Target: a thioesterase from Flavobacteriales, with the sequence MSFVYHANYVKYFEMGRISWLRNLGFSYKEMEEQGILLPVIELKINFRQSARFDDELTLLTKLIKKPSYTIEFKYEIFKKEEIITFGYTKLIFIKSSNNKPIRCPLNILEAINLEP
Starting binder: a nanobody, numbered, like the target, straight along the chain shown: QVQLVESGGGSVQAGGSLRLSCAASGNVSSIKLLGWFRQAPGKEREGVAALRTDNGRTYYADSVKGRFTVSLDNAKNTVYLQMNSLKPEDTALYYCAAPFFFFSEDLLLEEEYAYWGQGTQVTVSA

Modelled complex:
């Protein structure tokens, strides 16, 4: 039985933050269409236990703090109720037309503040 | 992708009224802001009115306050600009516009908007 290759957790983190943003009512695709890029500038992973490819895994994605020019997420991956991997990403908002940092859009900040 | 189509332009005498419509299609559920802009011949395009579709807040340029009203019909995904007491200086090509994302509280700034209609002409005779 094949084990989950460590790099695949990075794909899981990406899926988590895409879903997180969509739950606020926003889409990565629409962000890119409007010329706003969100590249990863820091990635940290702590592997506590390996997983097999057919294991059922649960990903929890949380915003660490209010975004500014950057947005930071932490990730927890569970096998059943046991944490097997911790993750962290830091991403930066970039205006594609000039490749300069820009602040998090105001309507995203408002949506974060209205979450119950 | 969002598509915006303006309609309702035409010619009126000074003091008259017109109602412009901006129909949105495509990914309309993501739209949180719709703005109206105008460009008179030989002038820069300027913001006229804006509506936050998520909370109903409205913004107006000083030159149109009390005369123009922006409103929303959610069922038709259509924003209206009611223009009353029209003046010759209101003559312009009128555009509606929308972003998915915006950065400032000044919602009459052209640079906050990404998707634009083709415009509808309004002509006000003296």
């Amino acid at each position: 039985m094949s084990f989950v290759y460590h790099a695949n957790y990075v794909k899981y983190f990406e899926m988590g933050r895409i879903s997180w943003l969509r739950n606020l009512g926003f889409s990565y695709k629409e962000m890119e269409e409007q010329g706003i890029l969100l590249p990863v500038i820091e990635l940290k992973i702590n592997f506590r236990q390996s997983a097999r490819f057919d294991d059922e895994l649960t990903l929890l994605t949380k915003l660490i703090k209010k975004p500014s020019y950057t947005i930071e997420f932490k990730y927890e991956i569970f096998k059943k109720e046991e944490i097997i991997t911790f993750g962290y990403t830091k991403l930066i908002f970039i205006k594609s037309s000039n490749n300069k940092p820009i602040r998090c859009p105001l309507n995203i900040l408002e949506a974060i503040n209205l979450e119950p | 992708q969002v598509q915006l189509v303006e309609s309702g332009g035409g010619s009126v005498q000074a003091g008259g009224s017109l109602r412009l419509s901006c129909a949105a299609s495509g990914n309309v559920s993501s739209i949180k802001l719709l703005g109206w802009f105008r460009q008179a011949p030989g002038k820069e395009r300027e913001g006229v009115a804006a509506l936050r579709t998520d909370n109903g807040r409205t913004y107006y340029a000083d030159s149109v306050k009390g005369r123009f009203t922006v409103s929303l019909d959610n069922a038709k995904n259509t924003v209206y600009l009611q223009m009353n007491s029209l003046k010759p200086e209101d003559t312009a090509l009128y555009y509606c516009a929308a972003p998915f994302f915006f950065f400032s509280e000044d919602l009459l700034l052209e640079e906050e908007y990404a998707y634009w209609g083709q415009g509808t002409q309004v002509t006000v005779s003296a």

Every structure and every verdict on binding below is computed from modelled complexes of the two proteins; none has been measured.

## F102Y

Phe102 sits in the binder's third binding loop, CDR3. Its ring lies against the target's Leu106 and Asn107, and its backbone hydrogen-bonds to the same two residues. What happens if it becomes tyrosine, nearly the same ring with a hydroxyl added?

The edit is predicted to be damaging, so the starting design remains the working design. Tyr102 keeps all the old contacts and even gains a hydrogen bond to the target's Glu110. The contacts alone would suggest a gain; perhaps burying a polar hydroxyl here costs more than the new bond returns.

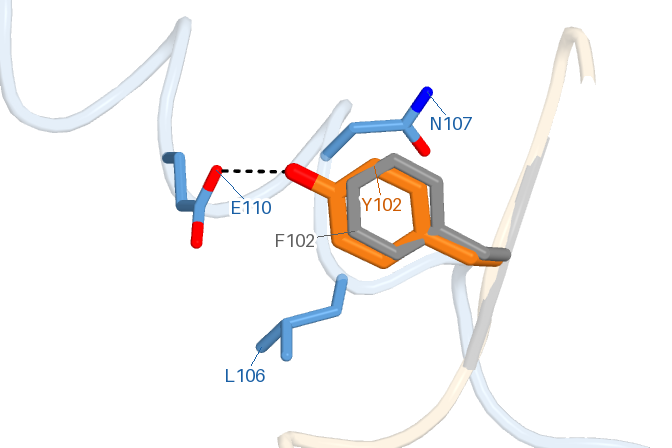
Close-up of F102Y, with the old side chain in gray, the new one in orange and the target's Leu106, Asn107 and Glu110 in blue. Each close-up shows one of several predicted models, with close polar atoms joined by dashes; only those that persist from model to model count as bonds in the text.

## F100H with Y115N

Two CDR3 residues change together. Phe100 rests on the target's Glu30, while its backbone hydrogen-bonds to Gln34 and Asn107. Tyr115 hydrogen-bonds to the target's Glu33. Does the design gain or lose when they become histidine and asparagine?

By the model, this variant is more likely to bind, and it becomes the working design. His100 reproduces the contacts of Phe100, whereas Asn115 touches nothing steadily, so a hydrogen bond has gone without a visible replacement. The contacts don't explain the gain, and with two edits made at once, neither can yet take the credit.

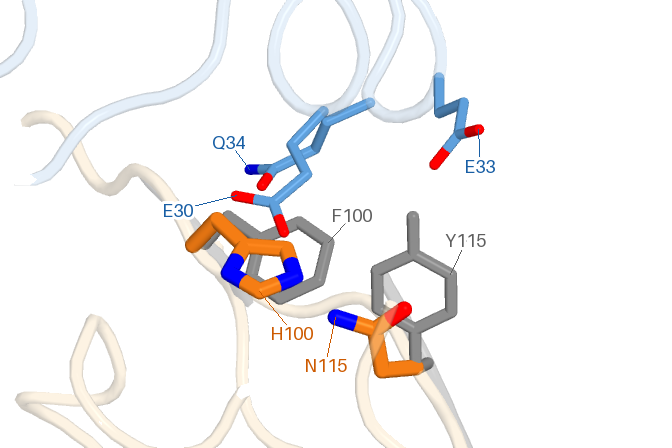
Close-up of F100H and Y115N, with the target's Glu30, Glu33 and Gln34 drawn.

## H100F

His100 now lies over the target's Glu30, with its backbone bonded to Gln34 and Asn107. This edit restores phenylalanine there and leaves Asn115 in place. Which ring does the model prefer?

Phenylalanine: the variant is superior by the score and is carried forward. The contacts are the same with either ring, so they don't settle the matter; the less polar ring may simply suit this spot better. The result also sheds light on the previous pair. The working design now differs from the starting one only by Y115N, so that edit is predicted to help by itself, while F100H held the pair back.

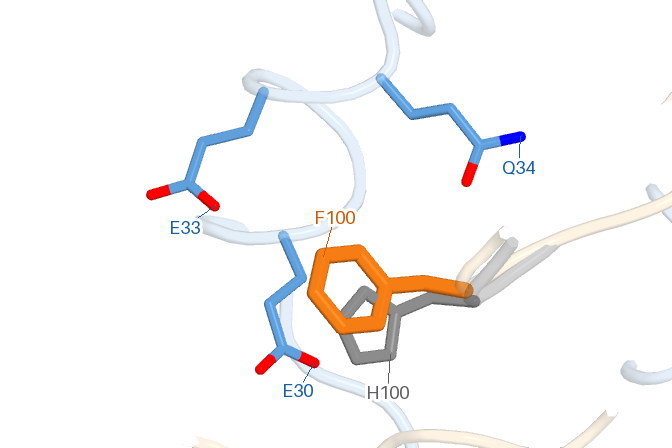
Close-up of H100F, with the target's Glu30, Glu33 and Gln34 drawn.

## S30D

Ser30, in the first binding loop (CDR1), hydrogen-bonds to the target's Glu30. Aspartate would bring a negative charge to the same place. Is that a help or a hindrance?

It is predicted to be tolerated, with no real change, and the working design keeps Ser30. Asp30 forms a salt bridge with the target's Arg22, but it also lies against Glu30, which carries the same charge. Nearby, the binder's Lys32 settles against the target's Phe26. A likely reading is that the attraction and the repulsion roughly cancel.

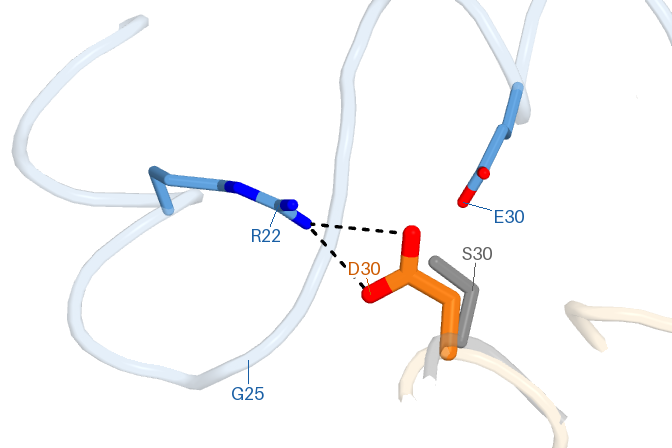
Close-up of S30D, with the target's Arg22, Gly25 and Glu30 drawn.

## F103Y

Phe103, in CDR3, nestles among the target's Ile36, Ile102, Cys104 and Pro105. Tyrosine would keep the ring and add a hydroxyl. Can this part of the target accommodate it?

The predicted effect is negative, and Phe103 stays. Tyr103 holds on to all four neighbours and also touches Arg103 of the target, so no lost contact accounts for the result. The hydroxyl is the only addition, and it may be poorly matched to surroundings that are mostly nonpolar.

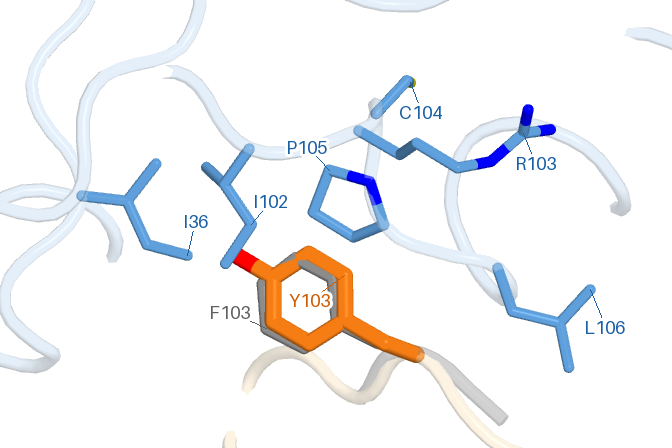
Close-up of F103Y, with the target's Ile36, Ile102, Arg103, Cys104, Pro105 and Leu106 drawn.

## D106N

Asp106 is in CDR3 too, but it makes no steady contact with the target. Asparagine has almost the same shape without the negative charge. Does removing that charge matter?

The model sees the two as about equal, and the working design is unchanged. Asn106 has no steady contact either. A residue this far from the partner probably has little direct say in binding, whether charged or not.

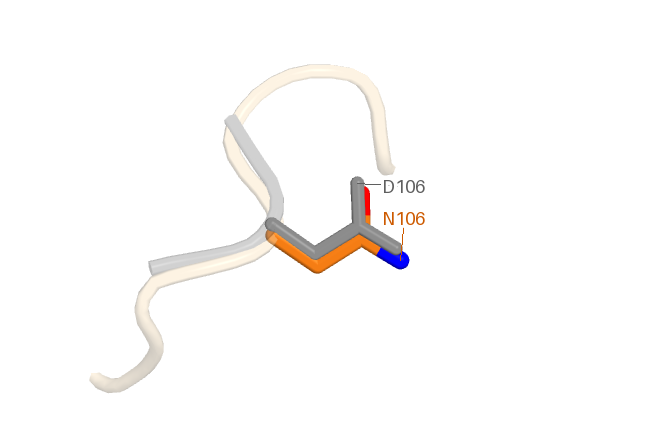
Close-up of D106N, where no target residue is close enough to be drawn.

## F101I

Phe101, in the middle of CDR3, has the widest reach of any binder residue. Its ring meets the target's Phe26, Glu30, Met31, Gln34, Ile36, Pro105 and Ile108, and its backbone hydrogen-bonds to Gln34. Isoleucine is also greasy, but smaller and without a ring. Is greasiness enough?

Apparently not: the variant is predicted to bind far more weakly, and Phe101 is kept. Ile101 retains the backbone bond and most of its neighbours, losing only Glu30. That is a small loss beside so large a drop, so the missing bulk and flat aromatic face probably matter more than the contact list shows.

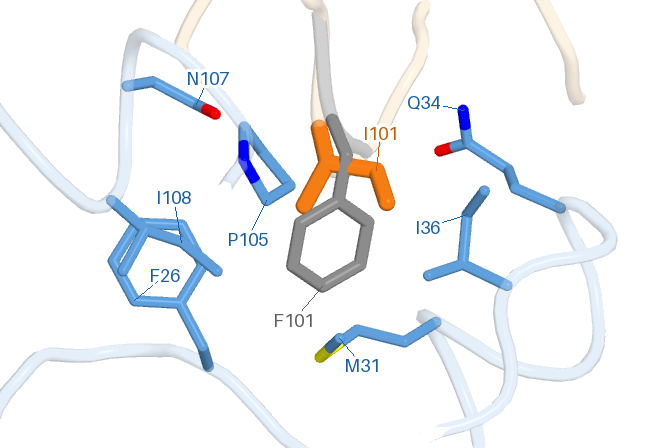
Close-up of F101I, with the target's Phe26, Met31, Gln34, Ile36, Pro105, Asn107 and Ile108 drawn.

## F102W

Back to position 102, where Phe102 lies against the target's Leu106 and Asn107 and its backbone bonds to both. Tryptophan offers a larger aromatic surface. Is there any use for it?

The edit is predicted to be advantageous, and Trp102 joins the working design. The backbone bonds to Leu106 and Asn107 survive, and the side chain still covers Asn107, though its packing against Leu106 is no longer seen. The contacts therefore don't account for the gain; the broader ring is a plausible source.

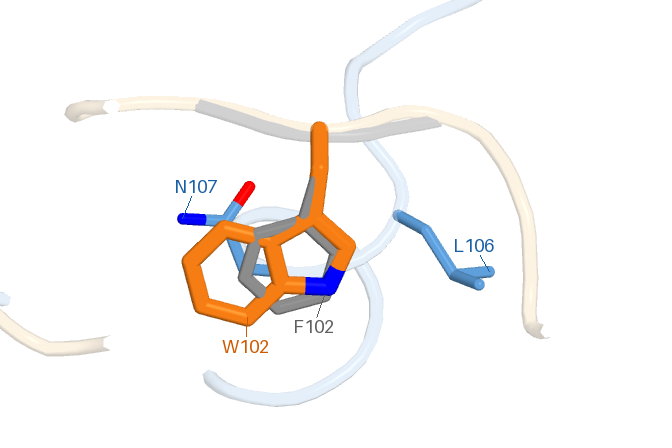
Close-up of F102W, with the target's Leu106 and Asn107 drawn.

## S30N

Ser30 of CDR1 still holds its hydrogen bond to the target's Glu30. Asparagine is longer, polar and uncharged. Could it get more out of the same neighbour?

The score hardly moves, and Ser30 remains. Asn30 keeps the hydrogen bond and also lies against Glu30, but the binder's Asn27 loses its own hydrogen bond to that glutamate. One contact seems to have been traded for another.

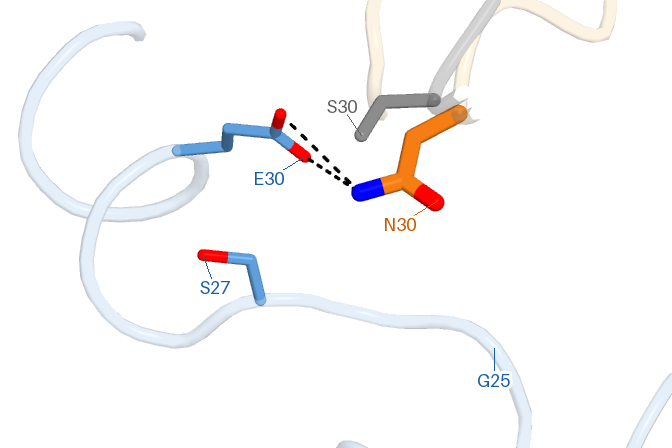
Close-up of S30N, with the target's Gly25, Ser27 and Glu30 drawn.

## F103I with E112Q

Both edits are in CDR3. Phe103 packs among the target's Ile36, Ile102, Arg103, Cys104 and Pro105, while Glu112 only grazes Gln34. What follows when they become isoleucine and glutamine?

This variant is far less likely to bind, by the model, and neither edit is kept. Ile103 touches only Ile102. Gln112 gains a backbone hydrogen bond to Gln34, but the binder's Lys32 loses its bond to the backbone of the target's Gly25. The smaller, ringless side chain at 103 probably fills the space poorly, although the paired edit prevents a firm verdict.

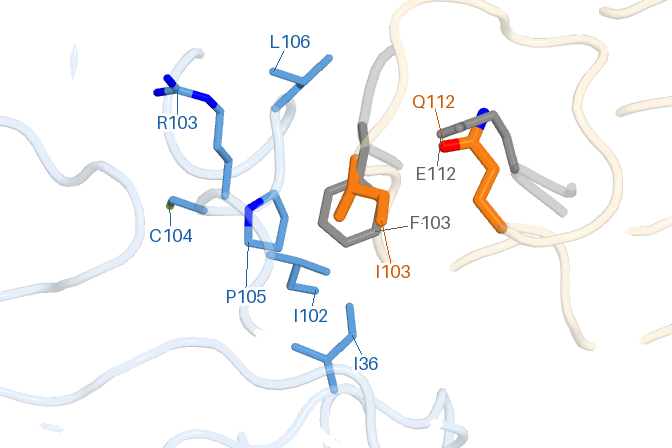
Close-up of F103I and E112Q, with the target's Ile36, Ile102, Arg103, Cys104, Pro105 and Leu106 drawn.

## F100V with S104V

Phe100 covers the target's Glu30 and bonds through its backbone to Gln34 and Asn107. Ser104, also in CDR3, makes only slight contact with Leu106. Both become valine. Can a small greasy residue stand in for the ring?

The pair is inferior by the score, and the working design stands. Val100 keeps both backbone bonds but no longer reaches Glu30, and Val104 touches Leu106 as lightly as the serine did. Lost side-chain size at 100 is the likelier cause, though the two edits were not separated.

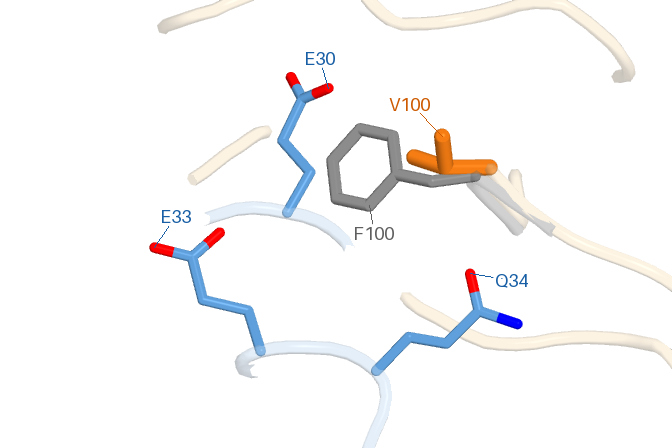
Close-up of F100V, with the target's Glu30, Glu33 and Gln34 drawn.

## W102S with F103M

Here two neighbouring aromatic residues change at once. Trp102 covers the target's Asn107 and bonds through its backbone to Leu106 and Asn107; Phe103 fills the area around Ile36, Ile102, Arg103, Cys104 and Pro105. How does the loop fare with serine and methionine instead?

The variant is predicted to be severely damaging, and both aromatics stay. The model finds no placement reliable enough for its contacts to be read. Losing two large rings together may leave the loop too little to hold on with, but the share due to each edit is unknown.

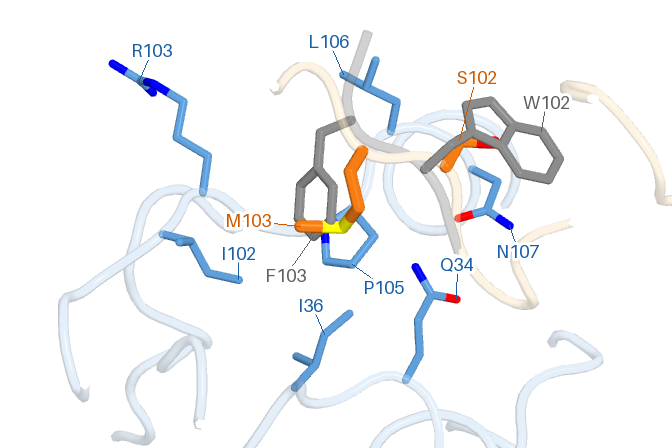
Close-up of W102S and F103M, with the target's Gln34, Ile36, Ile102, Arg103, Pro105, Leu106 and Asn107 drawn.

## F101H with E112N

Phe101 reaches seven target residues, from Phe26 to Ile108, and Glu112 brushes Gln34. Histidine at 101 would keep a ring, but a smaller and more polar one; asparagine at 112 would remove a charge. Is a ring of any kind sufficient?

Predicted binding falls steeply, and the working design is retained. Once more there is no trustworthy pose to examine. Histidine's polarity is a poor match for the largely greasy neighbours of 101, which may be the main trouble, but E112N cannot be ruled out as a contributor.

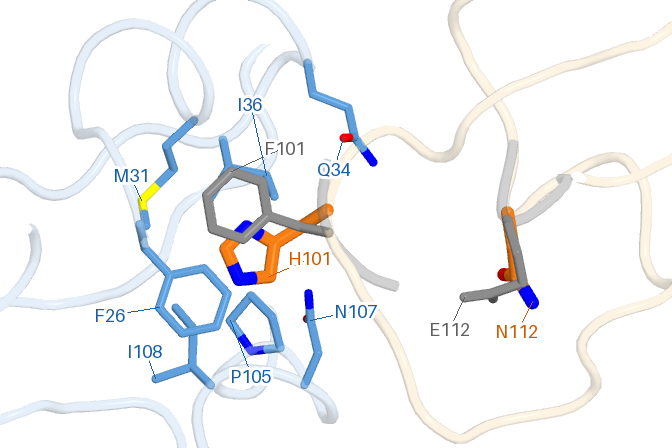
Close-up of F101H and E112N, laid onto the earlier design's pose, with the target's Phe26, Met31, Gln34, Ile36, Pro105, Asn107 and Ile108 drawn.

## F103S with S104I

Phe103 packs among Ile36, Ile102, Arg103, Cys104 and Pro105 of the target, and Ser104 just reaches Leu106. This variant puts serine at 103 and isoleucine at 104, so the greasy side chain moves one place along. Does the loop accept the shift?

The predicted effect is strongly negative, and the edits are dropped. The model gives no dependable pose. Serine is too small and polar to replace the ring at 103, and isoleucine next door evidently doesn't make up for it, though the pair can't be untangled.

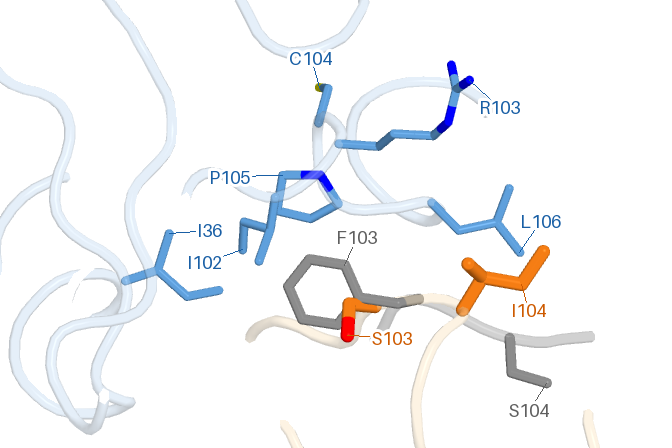
Close-up of F103S and S104I, with the target's Ile36, Ile102, Arg103, Cys104, Pro105 and Leu106 drawn.

## F101Y

Phe101 still lies against Phe26, Glu30, Met31, Gln34, Ile36, Pro105 and Ile108 of the target. Tyrosine keeps the full ring and adds one hydroxyl. Is that a gentle enough edit?

It is predicted to bind more weakly, so phenylalanine stays. Tyr101 gains a side-chain hydrogen bond to the backbone of the target's Ser27 and keeps most of its packing, losing only that against Gln34. The new bond doesn't seem to repay the cost of placing a polar group among mainly nonpolar neighbours.

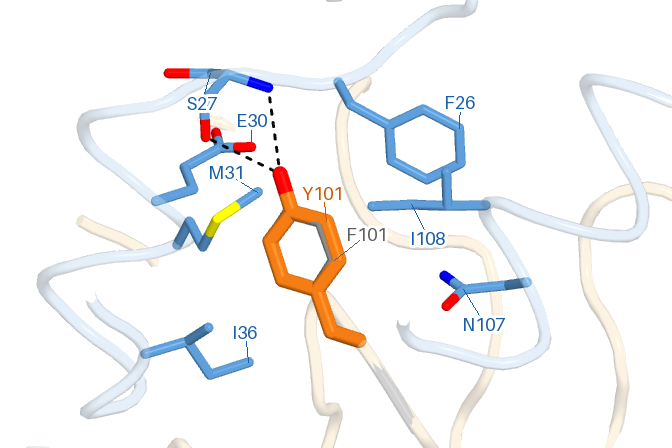
Close-up of F101Y, with the target's Phe26, Ser27, Glu30, Met31, Ile36, Asn107 and Ile108 drawn.

## W102I

Trp102 lies over the target's Asn107, with backbone hydrogen bonds to Leu106 and Asn107. Isoleucine could keep those backbone bonds while giving up the ring. Is the backbone doing most of the work?

The model says no: this variant is far inferior, and Trp102 remains. Ile102 makes every contact listed for the tryptophan, and the only recorded loss is next door, where Phe103 no longer touches Cys104. The missing aromatic bulk is the likeliest reason, though the contacts alone don't show it.

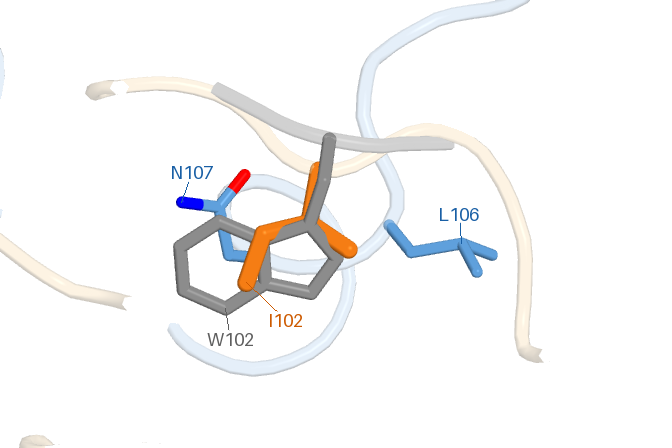
Close-up of W102I, with the target's Leu106 and Asn107 drawn.

## N27Y

Asn27, in CDR1, hydrogen-bonds to the target's Glu30. Tyrosine is much larger and could reach further. Does it find something to hold?

The edit is predicted to be neutral, and the working design keeps Asn27. Tyr27 makes no steady contact with the target, so the hydrogen bond to Glu30 is lost at no apparent cost. That bond probably contributes little here.

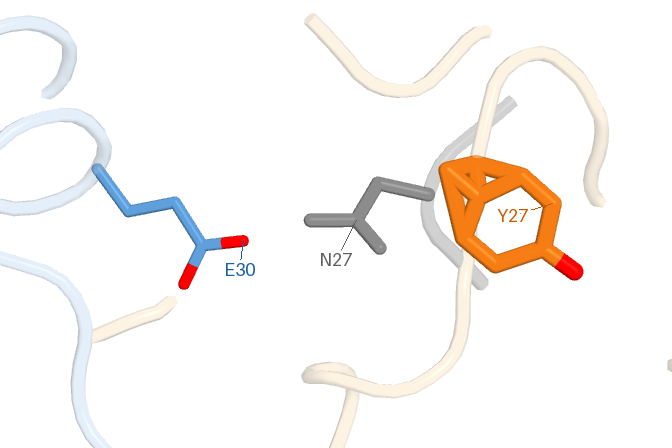
Close-up of N27Y, with the target's Glu30 drawn.

## The design that comes through

The best design overall carries two changes from the start, Y115N and F102W, and is predicted to bind far better than the starting nanobody: QVQLVESGGGSVQAGGSLRLSCAASGNVSSIKLLGWFRQAPGKEREGVAALRTDNGRTYYADSVKGRFTVSLDNAKNTVYLQMNSLKPEDTALYYCAAPFFWFSEDLLLEEEYANWGQGTQVTVSA

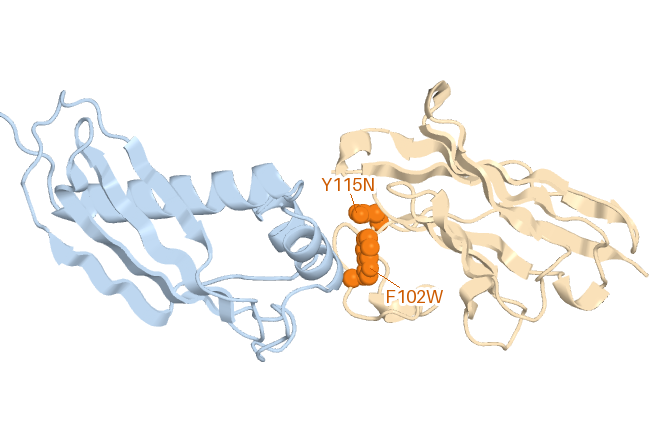
The whole final complex, with the target in pale blue, the binder in pale orange and the side chains that differ from the start as orange spheres.

## What this target wants from a binder

The predictions favor a row of large aromatic side chains at binder positions 100 to 103, set against a mostly greasy surface on the target.

Position 101 is the most exacting. It calls for phenylalanine: isoleucine does far worse, tyrosine does worse, and histidine fails in a paired variant. Position 103 also favors phenylalanine. Tyrosine alone is worse there, while isoleucine, methionine and serine all fall far behind, each alongside a second edit. At 102 the order is tryptophan, then phenylalanine, with tyrosine below phenylalanine; isoleucine is far worse than tryptophan, even with the backbone bonds intact. Position 100 prefers phenylalanine to histidine, and probably to valine, though valine was tried only with a second edit.

The pattern to avoid is trimming these rings or adding polar groups to them. Tyrosine loses at 101, 102 and 103, even where it gains a hydrogen bond, so an extra bond on paper is not a reliable sign of better predicted binding.

Around this core the demands are looser. Position 30 accepts serine, asparagine or aspartate about equally, position 27 accepts asparagine or tyrosine, and position 106 is indifferent to its charge. At 115, asparagine is favored over tyrosine for reasons the contacts don't reveal. Arg52 forms a salt bridge with the target's Glu110, while Asp54 places a like charge near it; neither was varied, so their worth remains open.